The target is the regulatory protein RecX from Actinomycetes, or possibly one domain of it. The site is a mostly helical surface with adjoining loops, and the binder is a nanobody.

Target sequence: MREGSRSPDRHHPEDDGPSPGGAAPPGKDPEAEARALVLRMLTHSPRTRAQLERALHRREYEEEVVTSVLDTFGEAGLIDDAAFSQAWVSSRHHGRRLSRRALAQELRTRGVEEDTVREAVGELSDQDEEEAARDLARRRLAATRGRDEETRIRRALGFLARKGYSAGLSYRVVREELEREGVEAELHAPDPDF

Starting nanobody: DVQLVESGGGLVQPGGSLRLSCAASGFRFRIIIMGWFRQAPGKEREFIGAILASTSEPYYEVSEKGRFTISRDNSKNTLYLQMNSLRPEDTAVYYCAAVGKGWGGILERYWGQGTLVTVSS

Residues are numbered sequentially along each chain, not by an antibody scheme. Structures and binding changes alike are computed, not measured in the lab. Each trial mutates the baseline, the best nanobody so far.

## Trial 1

Q: Is Leu52→Phe + Val99→Leu favourable for binding? In CDR2, Leu52 rests against target Leu39 and Phe73; in CDR3, Val99 meets target Thr43.

A: Strongly unfavourable, by prediction, and no reliable pose emerges. The ring may be too bulky for this hydrophobic patch, though either mutation could be responsible.

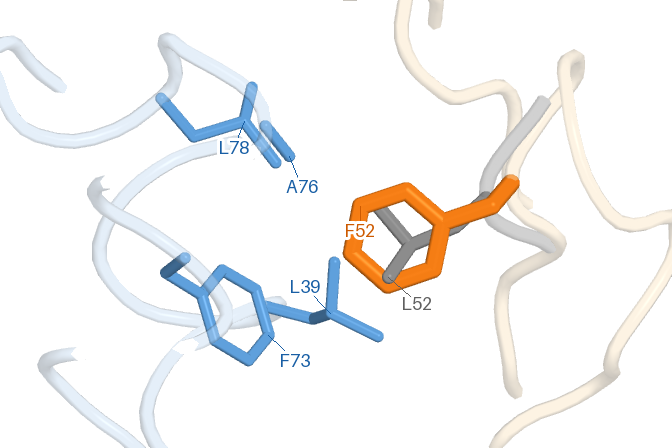
Leu52→Phe on the earlier pose, with the old side chain gray, the new one orange, and target Leu39, Phe73 and Leu78 blue. Throughout, dashed lines are the polar contacts of just the one model drawn; the text follows the consensus of the predictions, so the two can differ.

## Trial 2

Q: How does Lys101→Tyr + Ile106→Met stack up against the baseline? Lys101 grazes target Gly77, and Ile106 lies against target Ala87.

A: Behind it in predicted binding. The placement is uncertain, so contacts cannot say why.

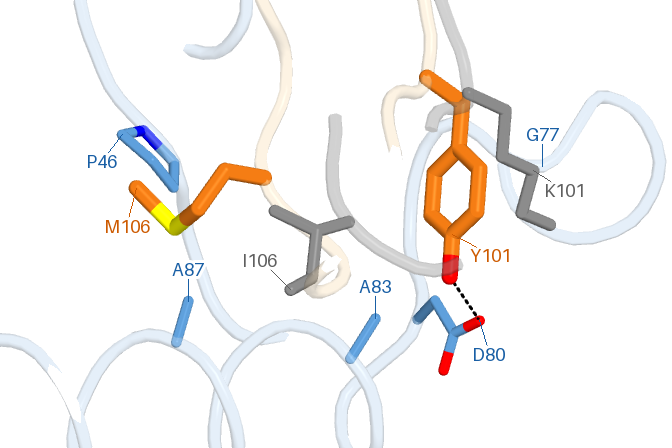
Lys101→Tyr + Ile106→Met near target Gly77, Asp80 and Ala87.

## Trial 3

Q: What would you expect from Tyr59→Phe + Gly105→Pro? Tyr59 in CDR2 lies along target Arg35, Ala36 and Leu39, hydrogen-bonding to Arg35. Gly105 brushes target Ala83.

A: Expect weaker binding, with no dependable pose. Losing the hydroxyl may cost the hydrogen bond, or proline may constrain CDR3 awkwardly.

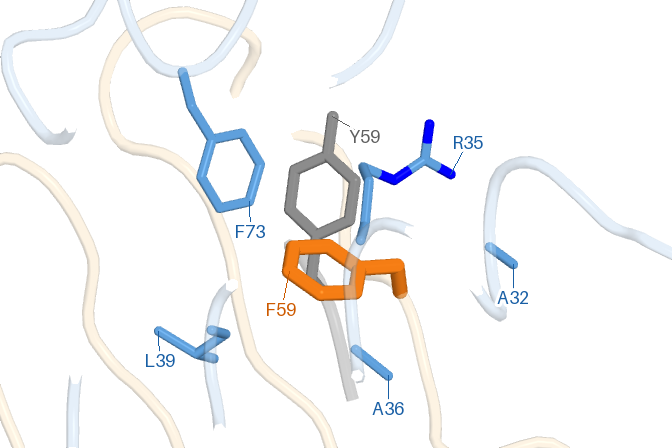
Tyr59→Phe beside target Arg35, Ala36 and Leu39.

## Trial 4

Q: Does Tyr59→Trp + Lys101→His help or hurt? Tyr59 supplies that bond to target Arg35, while Lys101 only skims target Gly77.

A: It hurts predicted binding and leaves the pose unresolved. Tryptophan also lacks tyrosine's hydroxyl, a possible cause, but histidine may contribute.

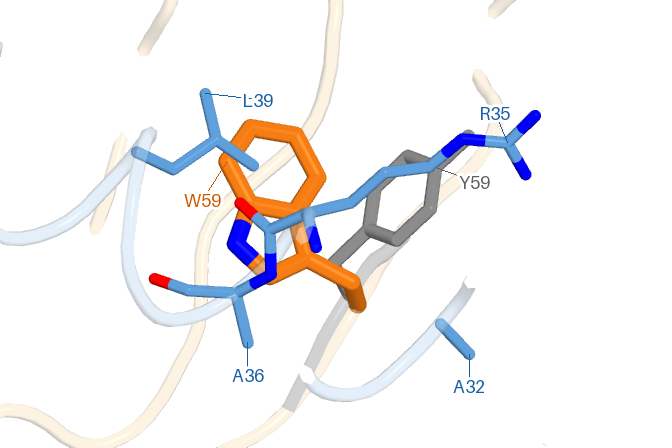
Tyr59→Trp on the earlier pose, near target Arg35, Ala36 and Leu39.

## Trial 5

Q: How does Ser56→Asp + Gly104→Asn compare with the baseline? Ser56 in CDR2 has no consistent partner, and Gly104 in CDR3 just reaches target Gln86.

A: Roughly level in the prediction, so neither is kept. The pose shifts and framework Trp111 meets target His44. Both mutated residues stay peripheral, which probably explains the tolerance.

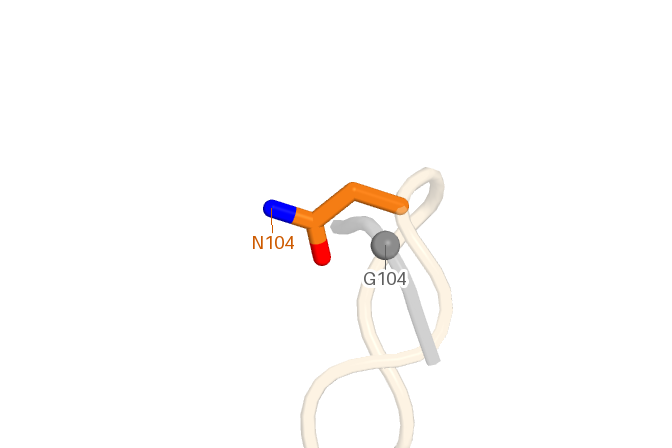
Gly104→Asn with the old binder on the new pose, and no target residue close enough to draw.

## Trial 6

Q: What should follow from Ile33→Leu + Leu107→Tyr? Ile33 in CDR1 touches target Leu39 and Leu78, and Leu107 in CDR3 shares Leu78.

A: Expect much weaker binding, without a trustworthy pose. Reshaping two side chains around the same target leucine may spoil a close hydrophobic fit.

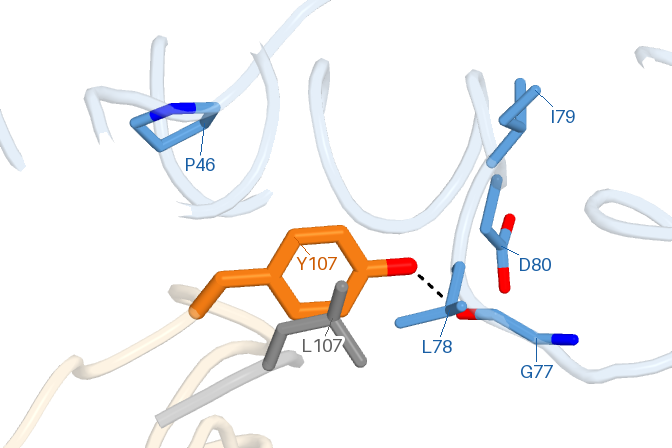
Leu107→Tyr near target Pro46, Leu78 and Asp80.

## Trial 7

Q: Is Ile32→Tyr + Leu52→Phe favourable or unfavourable? Ile32 in CDR1 leans on target Leu78, and Leu52 on target Leu39 and Phe73.

A: Predicted to be very unfavourable, with no settled placement. A second large loss involving Phe52 suggests crowding, although that mutation is never tested alone.

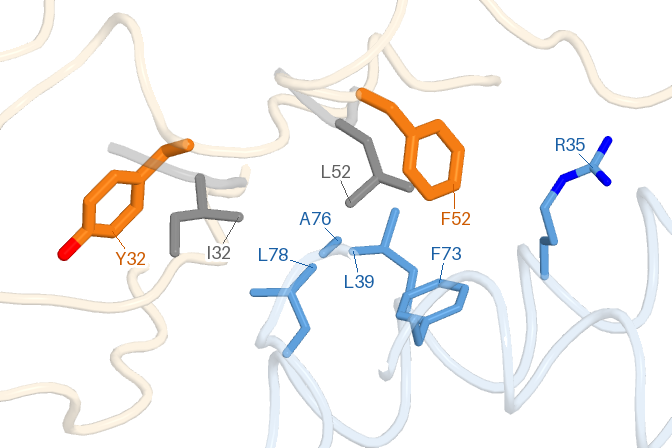
Ile32→Tyr + Leu52→Phe near target Leu39, Phe73 and Leu78.

## Trial 8

Q: Where does Ser56→Asp + Ile106→Val stand against the baseline? Ser56 makes no lasting contact, while Ile106 sits on target Ala87.

A: About level in computed binding, so the starting design remains the baseline. Asp56 stays unengaged and Val106 still reaches Ala87, suggesting that isoleucine's extra carbon is dispensable.

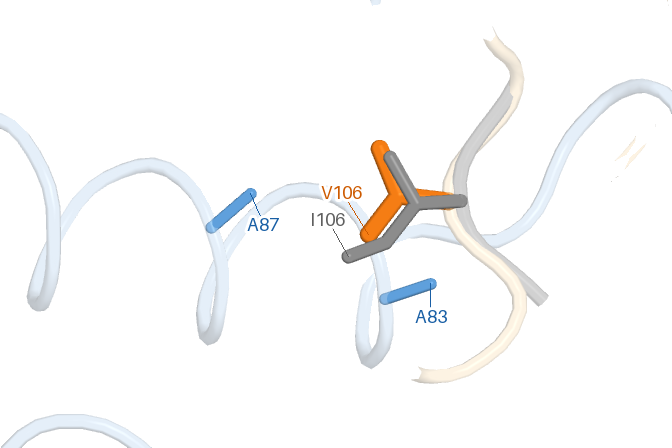
Ile106→Val by target Ala83 and Ala87, with the old binder on the new pose.

## Trial 9

Q: What would Gly105→Glu + Leu107→Tyr do? Gly105 lightly touches target Ala83, and Leu107 rests on target Leu78.

A: Weaker binding is expected, and the new contacts are unclear. Tyrosine may fit poorly in leucine's place, or the loop may need glycine's flexibility.

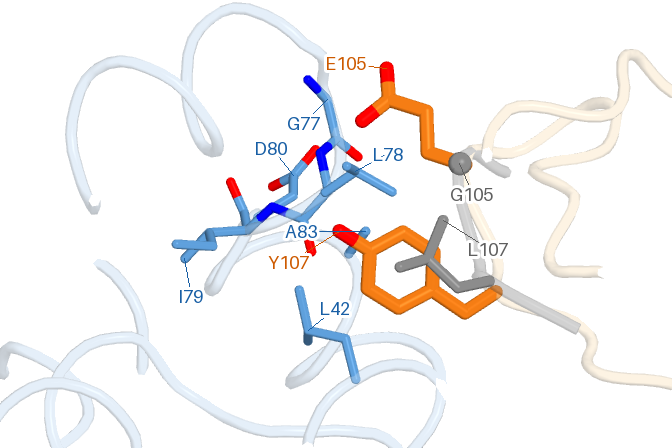
Gly105→Glu + Leu107→Tyr on the earlier pose, near target Leu78, Asp80 and Ala83.

## Trial 10

Q: Is Ile106→Val + Arg109→Gly favourable for binding? These CDR3 residues contact target Ala87 and Ser45, respectively.

A: Favourable, by prediction, and this becomes the baseline. Val106 meets target Gln86 and Ala87, while Gly109 grazes target Arg6, Ser7 and Pro46. The pose shifts, bringing binder Ile33, Phe47 and Ala50 onto target Thr43. Binder Tyr59, Val99 and Leu107 give up their packing against target Arg35, Thr43 and Leu78, respectively.

Since Val106 looks neutral in trial 8, removing the long, charged arginine is the likelier cause, perhaps by letting the nanobody settle differently.

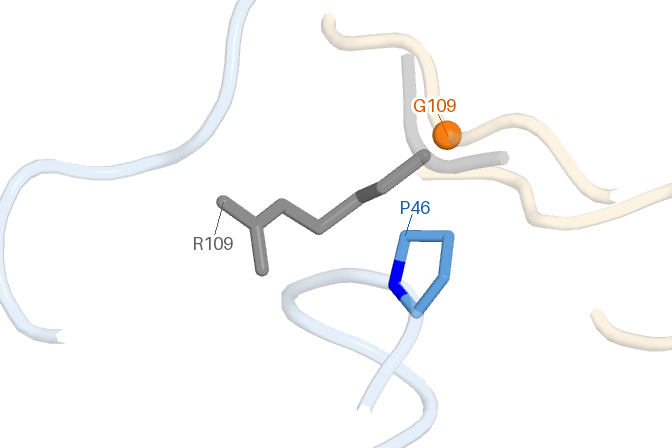
Arg109→Gly by target Pro46, with the old binder on the new pose.

## Trial 11

Q: How does Leu107→Ala + Gly109→Ser stack up against this baseline? Leu107 now touches target Pro46 and Ala83, with a hydrogen bond between its backbone and Ala83's. Gly109 makes only glancing contacts.

A: Far behind in predicted binding. Ala107 moves to target Leu78, and Ser109 hydrogen-bonds to the backbone of target Leu42 and Thr43. Binder Ile33, Phase47's framework neighbours aside, loses its packing on Thr43, as do Phe47 and Ala50. The new bonds apparently cannot repay the lost fit.

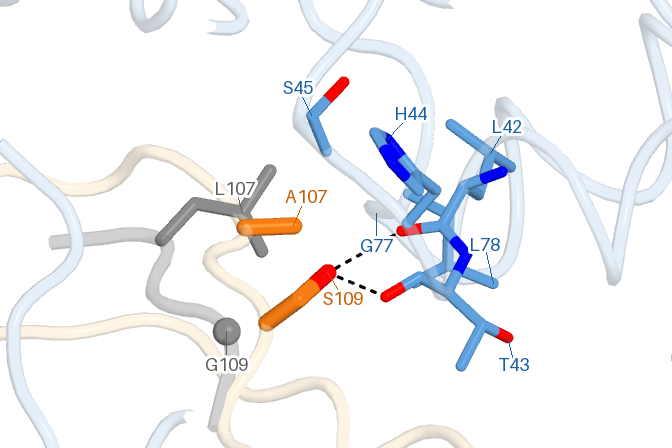
Leu107→Ala + Gly109→Ser near target Leu42, Thr43 and Leu78, with the old binder on the new pose.

## Trial 12

Q: What would you expect from Leu52→Ile + Val99→Leu? Leu52 now only brushes target Leu39 and Leu78, and Val99 lies against target Ser45 and Pro46.

A: Expect much stronger binding; both mutations join the baseline. Ile52 packs against target Leu39 and Leu78, and Leu99 against target Leu42 and Pro46. As the pose shifts, binder Ile33, Ala50 and Leu107 gain target Leu42, Leu39 and Phe84, respectively.

Earlier branching at 52 and longer reach at 99 plausibly fill the hydrophobic surface better, though their shares cannot be separated. Leu99 also appears in trial 1, so its partner mutation or the surrounding pose seems to matter.

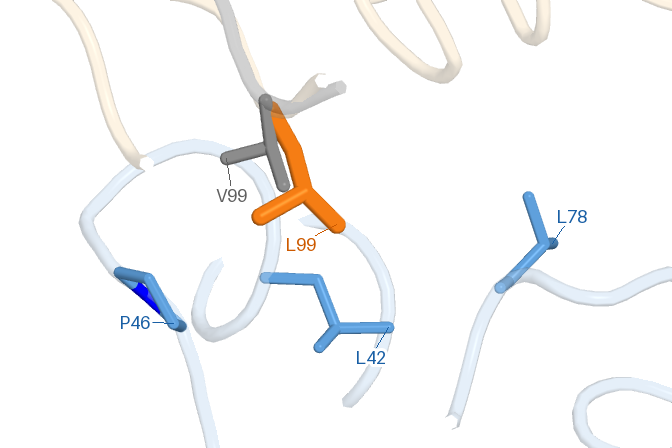
Val99→Leu near target Leu42, Pro46 and Leu78, with the old binder on the new pose.

## Trial 13

Q: Does Ile33→Tyr + Gly105→Arg help or hurt? Ile33 nestles among target Leu39, Leu42, Thr43 and Leu78, while Gly105 skims target Ala83 and Gln86.

A: It greatly hurts predicted binding. Tyr33 keeps Leu39 and hydrogen-bonds to Thr43 but loses the other leucines, and Arg105 finds no stable partner. The pose shifts, taking framework Phe37 off target His44. The large, polar-tipped ring probably suits this hydrophobic spot poorly, though arginine may share the blame.

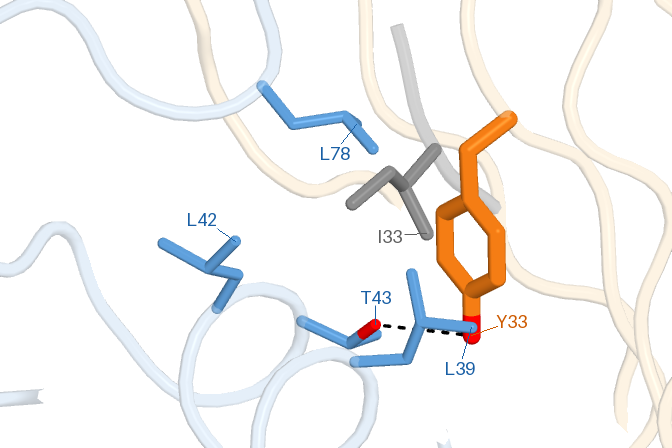
Ile33→Tyr among target Leu39, Leu42, Thr43 and Leu78.

## Trial 14

Q: How does Gly104→Asn + Leu107→Arg compare? Gly104 grazes target Gln86, while Leu107 fits against target Pro46, Ala83 and Phe84.

A: Far behind the baseline, as modelled, with no reliable pose. Asn104 is tolerated in trial 5, so placing arginine's charge among nonpolar residues is the likelier problem.

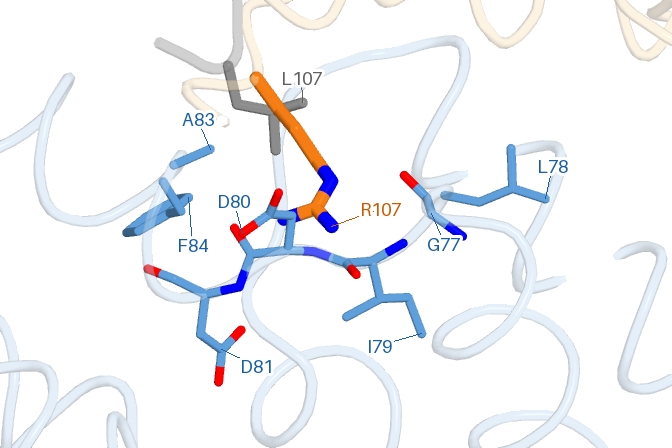
Leu107→Arg on the earlier pose, near target Asp80, Ala83 and Phe84.

## Trial 15

Q: What should Leu99→Ile + Gly105→Glu do? Leu99 contacts target Leu42 and Pro46, and Gly105 sits at the edge of target Ala83 and Gln86.

A: Expect weaker binding. Ile99 keeps Pro46 but trades Leu42 for the more polar target Thr43 and Ser45, while Glu105 merely brushes Ala83. Lost hydrophobic packing may be the cause, but Glu105 also features in trial 9's decline.

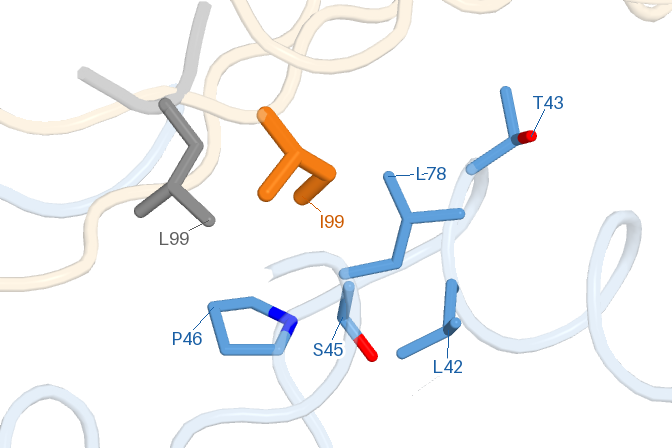
Leu99→Ile near target Leu42, Thr43, Ser45 and Pro46.

## Trial 16

Q: Is Leu107→Ala + Gly109→Ser favourable on the present baseline? Leu107 contacts target Pro46, Ala83 and Phe84, and Gly109 just reaches Pro46.

A: Strongly unfavourable again, by prediction. Ala107 slips to target Leu78, losing the backbone bond to Ala83, and Ser109 bonds to the backbone of target Thr43. Binder Ile33 loses target Leu42 and Thr43. As in trial 11, the pair seems to displace packing well beyond its own loop.

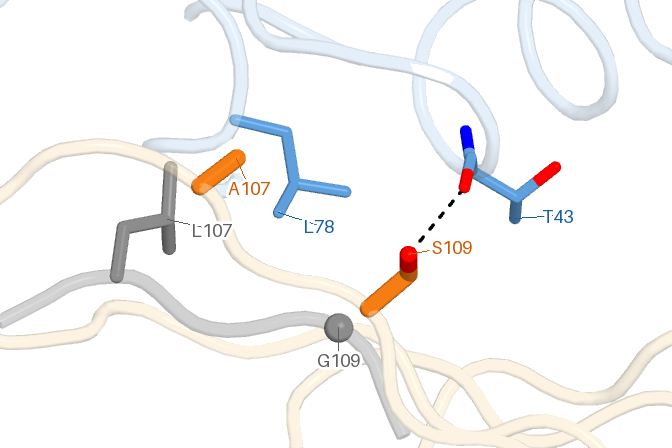
Leu107→Ala + Gly109→Ser by target Thr43 and Leu78, with the old binder on the new pose.

## Trial 17

Q: Where does Leu99→Phe + Gly109→Leu stand against the baseline? Leu99 rests on target Leu42 and Pro46, and Gly109 lightly touches Pro46.

A: Far behind in computed binding. The nanobody adopts a different pose, with Phe99 on target Leu42, Thr43 and Leu78, and Leu109 on Thr43. Both leave Pro46, suggesting that the baseline arrangement cannot hold their combined bulk.

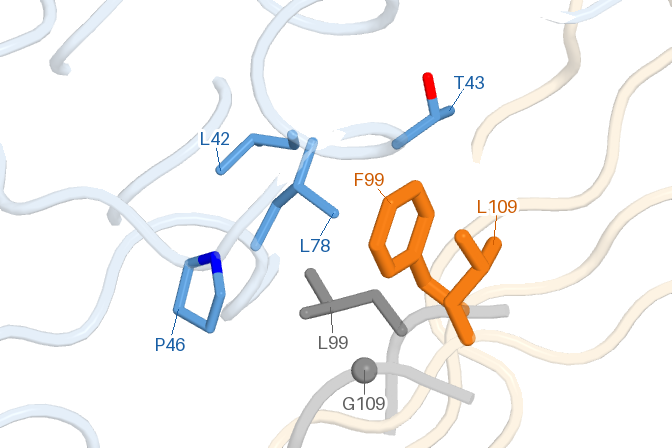
Leu99→Phe + Gly109→Leu near target Leu42, Thr43, Pro46 and Leu78.

## What this target wants

The best design comes from trial 12 and carries Leu52→Ile + Val99→Leu + Ile106→Val + Arg109→Gly. Its interface is confidently modelled, and its predicted binding is far better than the starting nanobody's.

Final sequence: DVQLVESGGGLVQPGGSLRLSCAASGFRFRIIIMGWFRQAPGKEREFIGAIIASTSEPYYEVSEKGRFTISRDNSKNTLYLQMNSLRPEDTAVYYCAALGKGWGGVLEGYWGQGTLVTVSS

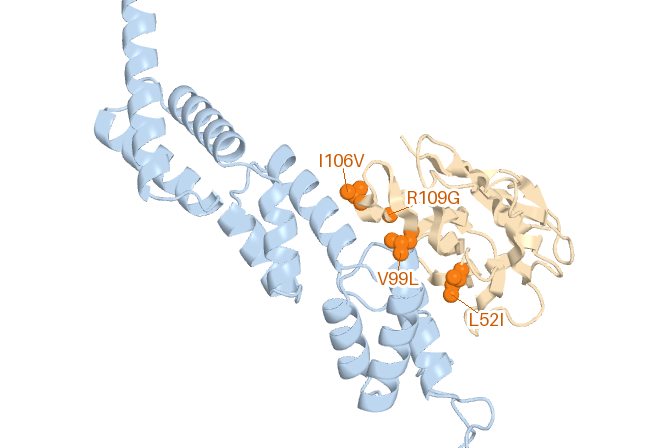
The final complex, with the target pale blue, the binder pale orange and the mutated side chains as orange spheres.

The predictions favour closely fitted aliphatic side chains. Binder Ile32, Ile33, Ile52 and Leu99 cover the target's Leu39, Leu42 and Leu78 patch. Binder Leu107 sits against target Pro46, Ala83 and Phe84 and makes a backbone hydrogen bond to Ala83, while binder Val106 meets target Gln86 and Ala87. Glycine is preferred at binder position 109, probably because it leaves room.

Around this core, the framework aromatics Phe37, Phe47 and Trp111 cover target Arg40, Thr43 and His44. Binder Tyr59 rests on target Leu39, and binder Lys101 forms a salt bridge with target Asp80.

Because the mutations come in pairs, the warnings are inferences. The predictions disfavour aromatic rings at binder positions 33, 52 and 99, a tiny, aromatic or charged residue at 107, and replacing Tyr59, Gly105 or Gly109. They also argue against trading hydrophobic packing for an extra hydrogen bond.